Scientist: The target is a tetratricopeptide repeat protein from Nocardioidaceae, with this sequence: MTIWMKPTLTEESIAAMEPLDAFRYAEELLDSRFPREAVRVLSPLAELEPNNAAVWELLGRAHFAAAHLGPAEDAFRTLTSLEPTNAWAHTALGLALDRQSRHREGAVHHRLAAAMGASDRDGTRVALVDRPGT

The starting minibinder is: SLSFAELVEHERLKRRYLRFLEILERYLEEIEKSGGSEEDEEFAEAARKTMRDIEEAIRELEEEGR

The two are predicted to dock like this:
């Protein structure tokens, strides 16, 4: 669904949504450039589904787009704990730290992403990895 | 209970986790040998946390695959 006008959200309407519908709606809100509204939908969903990495990823993205850099960092840290080899998550955390001018801390996570073979974090191919084994 | 396909996927994921543990262990060994910089120690701390998270993820996979 394309959302072309800023929607009016109430705590009541958010609480009434089935979790999968809430997740999909938040995706549409973020795609339609309503990140603050996406955060309002996702925050209670993350409390309901605290071990769901997809929810934390989307919440981190929504906070990041809203320039809520502390909360974005927190969401991406939760994501890296749930998916410790997710190179994208470490890159996202590094970017959130970079936007807070915490570049030394950000570099740590960019190095972790690289160590995970995340030549892909910037869209770079991993073809330079010679022999990964199996 | 998990299907055969799900158990195979769990084994492949576990192998990937073990490979990343090995990679991070080598990195930490190199830092220790070189008398690591402050930047290296910051990375080492984050790498150790990541290794603990990987170990927990492995334990969770093993519990599911019982």

Colleague: All structures and binding effects here are computed rather than measured, and they may be mistaken.

Scientist: The first trial makes I23L in the binder's first helix. How does it fare?

Colleague: It comes out behind the starting design in the prediction. I23 only grazes the target's A115, while leucine settles against A115 and S119, and the binder's F20 also reaches A115. The added contacts don't explain the loss. The starting design remains the template, the best so far and the base for further edits.

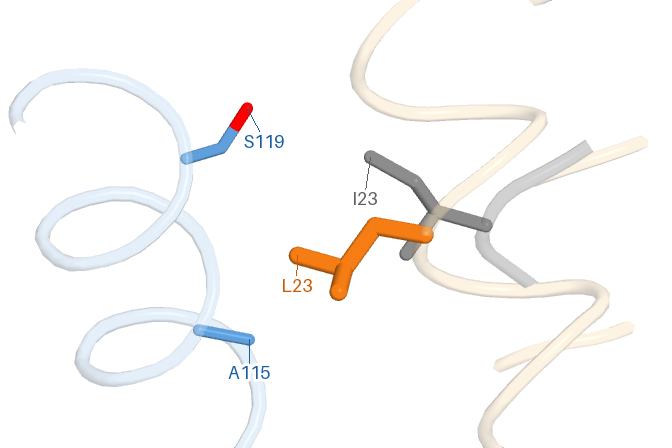
I23L beside target A115 and S119, with the old side chain gray, the new one orange and the target's residues blue. Only one of the repeated predictions is pictured each time, with dashes for its possible hydrogen bonds; the description keeps to bonds found in a majority of the models.

Scientist: What about Y27D, one turn further along?

Colleague: That also falls behind in the prediction. The tyrosine brushes the target's R111, whereas aspartate holds no lasting contact. An acid could pair with arginine, but this one may be too short to reach it from here.

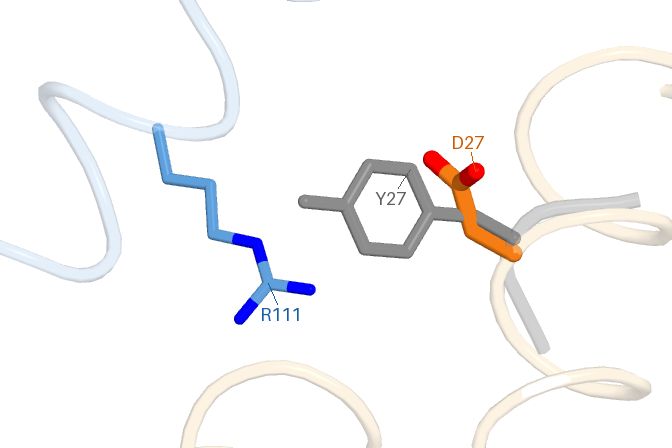
Y27D, shown with target R111.

Scientist: And A46W, in the binder's second helix?

Colleague: The prediction puts it far behind. Alanine lightly touches the target's V108 and L112, and with tryptophan the binder can't be placed reliably. The large, rigid ring probably needs more room than this spot offers.

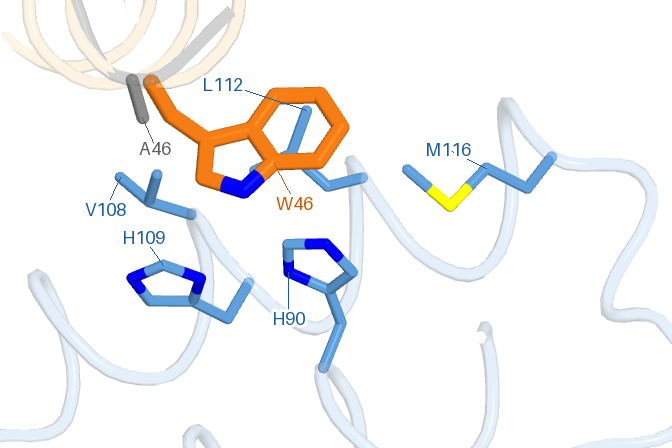
A46W laid onto the earlier design's pose, among target H90, V108, H109, L112 and M116.

Scientist: How does A46E do at the same position?

Colleague: It comes out about level in the prediction, so alanine stays. Glutamate extends that light touch into packing against the target's V108, H109 and L112. A flexible side chain seems to fit, though putting a charge beside nonpolar residues may offset any benefit.

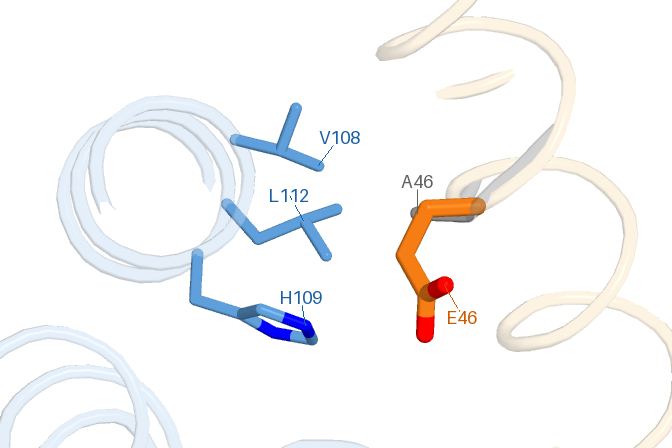
A46E beside target V108, H109 and L112.

Scientist: What does T50M do, a turn along the second helix?

Colleague: It lands far behind in the prediction. Threonine makes glancing contact with the target's P84, H90, L112 and M116, while the methionine variant has no dependable pose. Those largely nonpolar surroundings should suit methionine chemically, so its length may be the trouble.

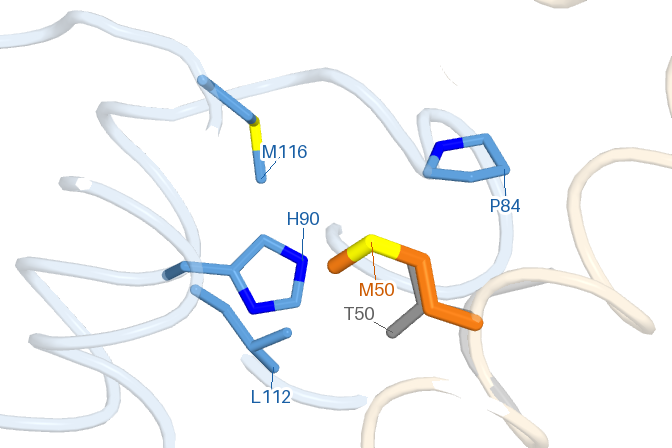
T50M among target P84, H90, L112 and M116.

Scientist: And D53S, on the same helix?

Colleague: That one trails the template in the prediction. Aspartate rests against the target's S81 and P84, where a helix gives way to a loop. With serine, the binder's placement becomes uncertain, perhaps because the shorter side chain offers too little surface there.

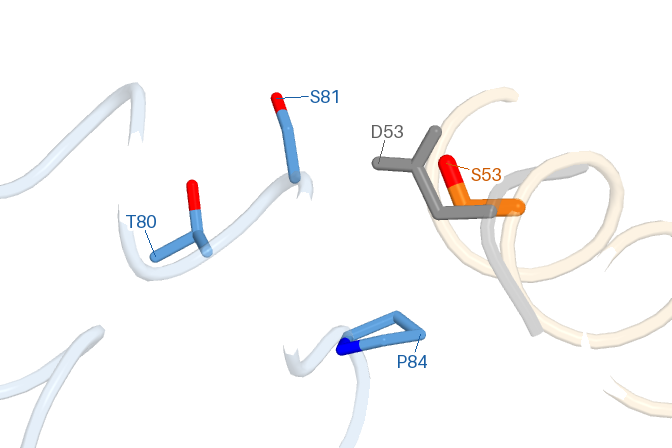
D53S near target T80, S81 and P84.

Scientist: What happens with F43W/T50L, both in the second helix?

Colleague: The pair comes out far behind in the prediction. F43 lies against the target's R111 and L112, with T50 at the edge of the same patch, and enlarging both leaves no trustworthy pose. Crowding would fit the T50M result, but neither edit can be blamed alone.

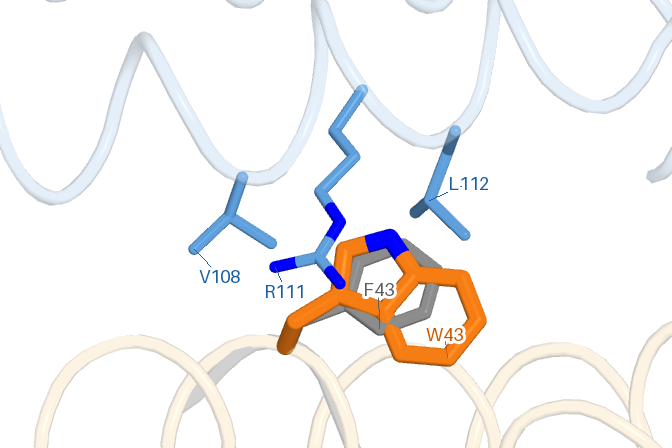
F43W with target V108, R111 and L112.

Scientist: How about A57Q, further down that helix?

Colleague: It comes out ahead in the prediction and becomes the template. Alanine hardly reaches the target's P84, while glutamine packs against it. The longer side chain probably spans the gap to the proline ring while its amide stays in polar surroundings.

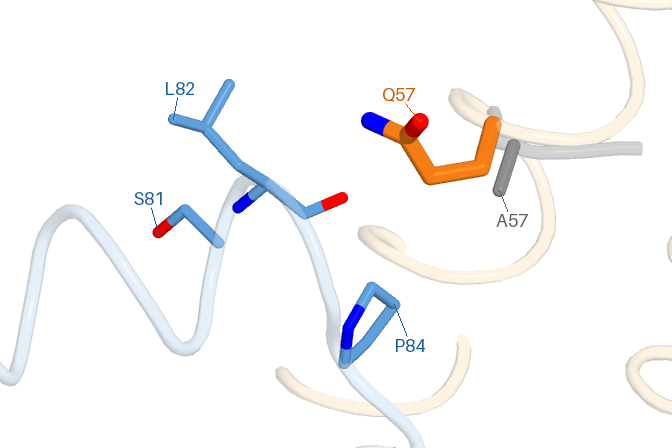
A57Q beside target S81, L82 and P84.

Scientist: With Q57 in place, what does E39D/K49E do on the second helix?

Colleague: It drops behind in the prediction. E39 skims the target's R104 and R111, and D39 forms a salt bridge with R104. However, E49 gives up lysine's faint contact with target S81, and the binder's D53 stops packing there too. Those losses may outweigh the new bridge, though the edits aren't separated.

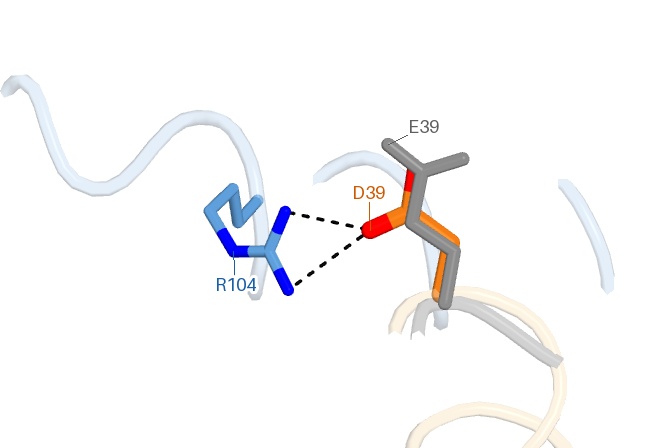
E39D, shown with target R104.

Scientist: And I54Y, also in the second helix?

Colleague: It finishes far behind in the prediction. Isoleucine sits against the target's loop residues P84 and T85, and tyrosine leaves the binding pose unresolved. A compact nonpolar side chain may fit this loop where a long aromatic one cannot.

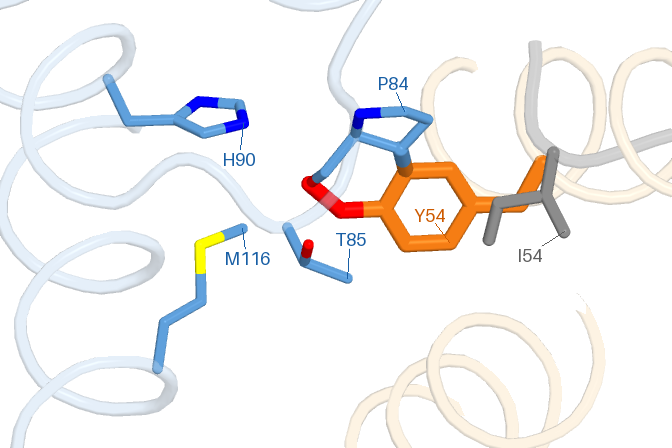
I54Y among target P84, T85, H90 and M116.

Scientist: Back on the first helix, what comes of R16L?

Colleague: The prediction is roughly a tie, and the template keeps arginine. R16 just brushes the target's T85, and leucine makes no consistent contact, so that touch seems to contribute little in this design.

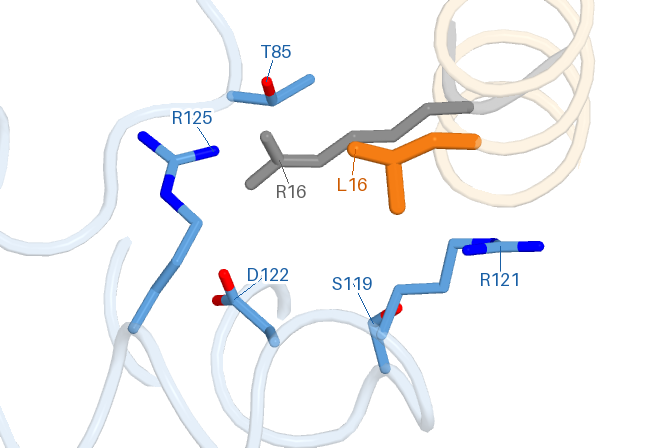
R16L with target T85, S119, R121, D122 and R125.

Scientist: What about a polar residue at position 23, with I23Q?

Colleague: It comes out behind in the prediction. Glutamine replaces a marginal contact with the target's A115 by a hydrogen bond to its backbone, but the binder's D53 loses its packing on target S81. Since leucine also fell behind, isoleucine's shape may matter within the binder itself.

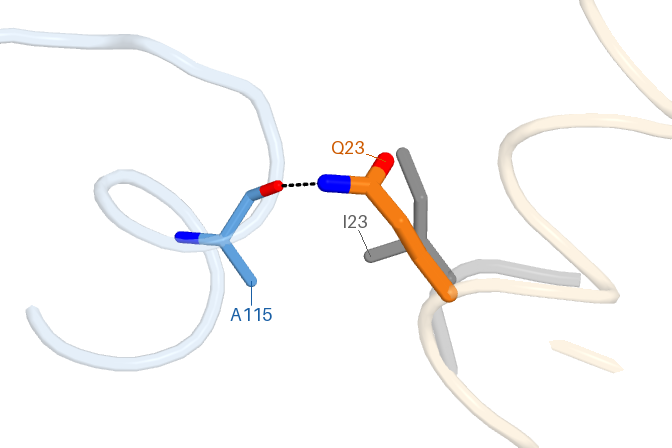
I23Q beside target A115.

Scientist: How does E32R/Q57A fare, with an edit in each helix?

Colleague: The prediction places it behind the template. Position 32 has no stable target contact with either residue, while returning to alanine at 57 removes the packing on target P84. Given the gain from A57Q alone, that reversal is the likelier cause.

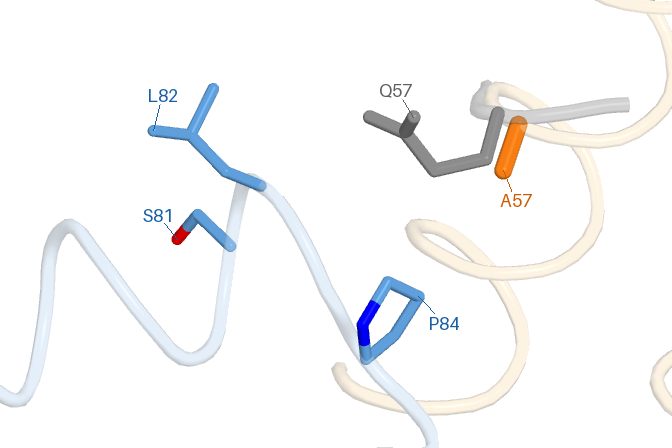
Q57A near target S81, L82 and P84.

Scientist: And Y17F/E38R, again spanning both helices?

Colleague: It also ends up behind in the prediction. Either ring at 17 lies against the target's T85. At 38, though, a salt bridge with target R104 gives way to positive charges sitting close together. Repulsion is a plausible cause, but losing the tyrosine hydroxyl could contribute.

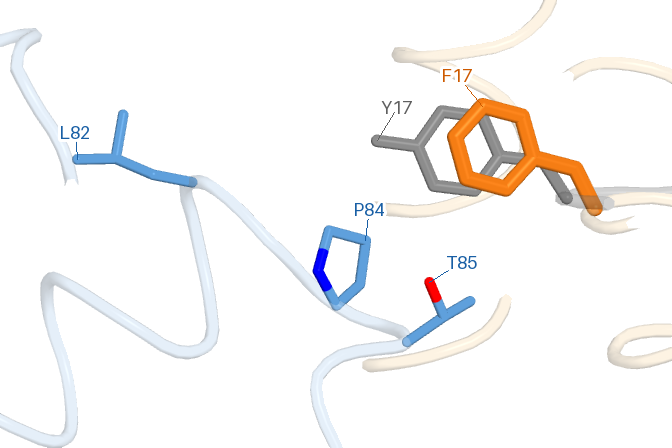
Y17F with target L82, P84 and T85.

Scientist: What does E42D/A46L do on the second helix?

Colleague: It runs about even in the prediction and isn't kept. Shortening E42 loses its packing and salt bridge with target R104, leaving faint contact with R104 and V108. Leucine meets target V108, H109 and L112 more fully than alanine does. The binder's T50 also gains packing on target L112, while its D53 comes off target S81. The gains and losses may cancel.

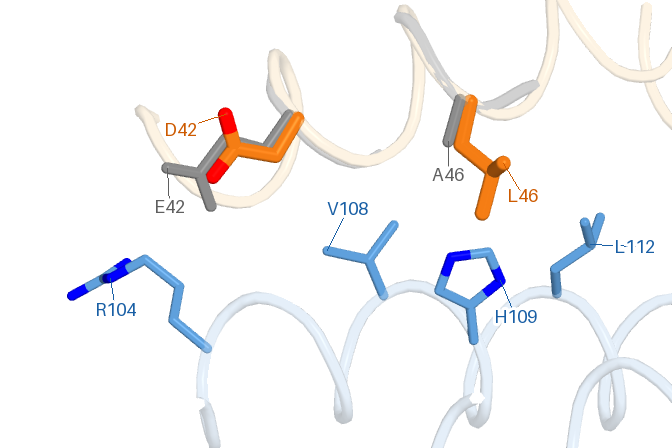
E42D/A46L beside target R104, V108, H109 and L112.

Scientist: What about F4P, near the start of the first helix?

Colleague: It moves ahead in the prediction, so the template now carries F4P/A57Q. Neither residue at 4 keeps any contact with the target, so the contacts don't explain the gain. Proline is often tolerated in a helix's first turn, and the effect may lie in the binder's own fold.

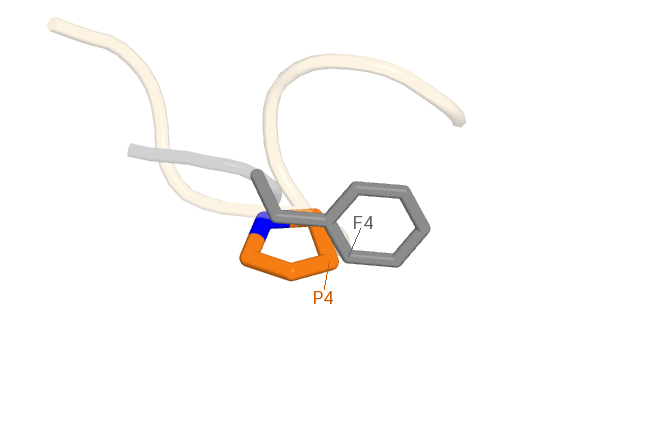
F4P, with no target residue close enough to be drawn.

Scientist: How does Y17E do on that template?

Colleague: It falls behind in the prediction. Tyrosine's packing on the target's T85 dwindles to a graze with glutamate, and the binder's D53 no longer rests on target S81. The broad ring probably covers the loop better than a narrow, charged side chain.

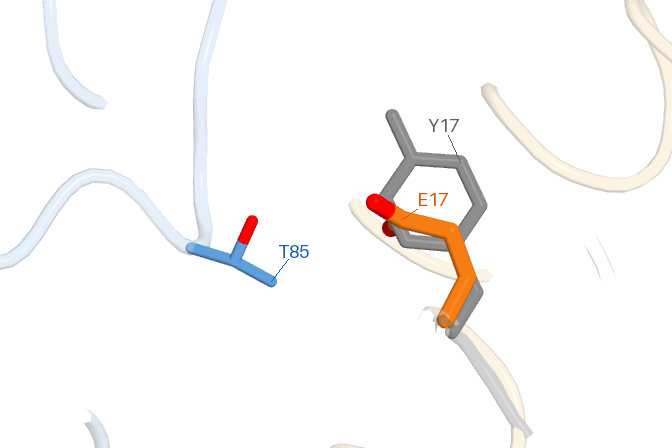
Y17E beside target T85, with the old binder laid onto the new pose.

Scientist: And F43D/D53N, in the second helix?

Colleague: Together they come out ahead in the prediction, and both join the template. D43 trades phenylalanine's packing on target R111 and L112 for a salt bridge with R111. N53 keeps aspartate's packing on target P84 but not on S81.

Elsewhere in the binder, R16 gains a hydrogen bond to the backbone of target T85, L24 meets target M116, and Y27 meets target L112. The binder's D40 loses its bridge to target R111, and its K49 loses a hydrogen bond to target S81. Removing the ring may let the first helix settle closer, but neither edit is tested alone.

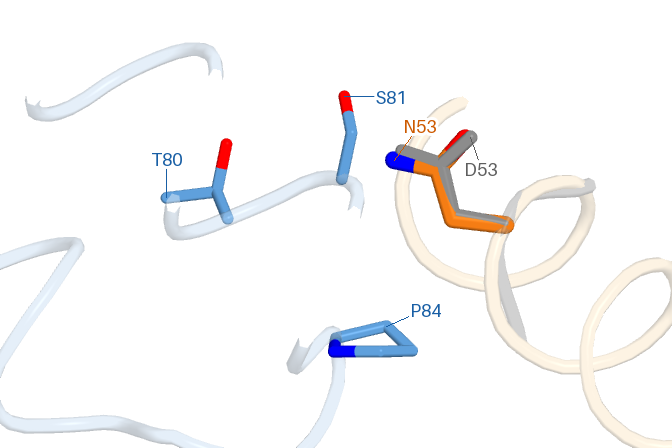
D53N near target T80, S81 and P84.

Scientist: Which design is best overall?

Colleague: The one carrying F4P/F43D/D53N/A57Q, which comes out far ahead of the start in the prediction and has a confidently modelled interface. Its sequence is: SLSPAELVEHERLKRRYLRFLEILERYLEEIEKSGGSEEDEEDAEAARKTMRNIEEQIRELEEEGR

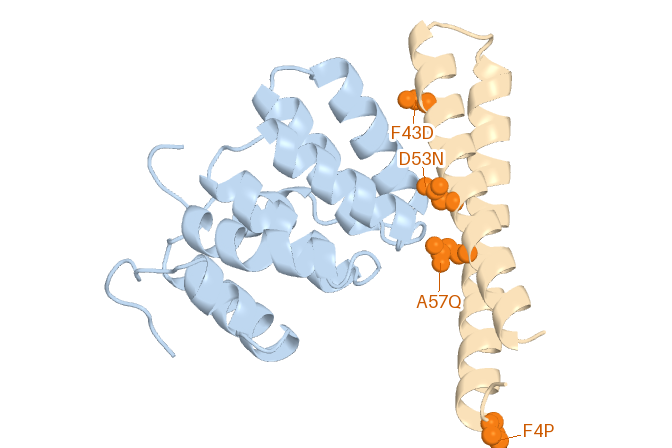
The whole final complex, with the target pale blue, the binder pale orange and the side chains that differ from the start as orange spheres.

Scientist: So what does this target want from a binder?

Colleague: The predictions favor acids facing its arginines. The binder's E38 and E42 pair with target R104, and its E39 and D43 pair with target R111.

They also favor close packing over the target's P84 and T85 loop. The binder supplies aromatic Y17 and F20, compact T50 and I54, and the amides N53 and Q57. Its R16 hydrogen bonds to target T85, and its Q57 to the backbone of target S81. Nearby, the binder's F20, L24 and Y27 cover the nonpolar patch of target L112, A115 and M116. Isoleucine at 23 and proline at 4 are preferred for reasons the contacts don't reveal.

The predictions go most strongly against bulk in apparently tight places: tryptophan at 46, methionine at 50 and tyrosine at 54. They also disfavor acids replacing the rings at 17 and 27, very short side chains at 53 and 57, and probably a positive charge at 38. An added contact alone is no reason to keep an edit, since several variants gain one and still come out level or behind.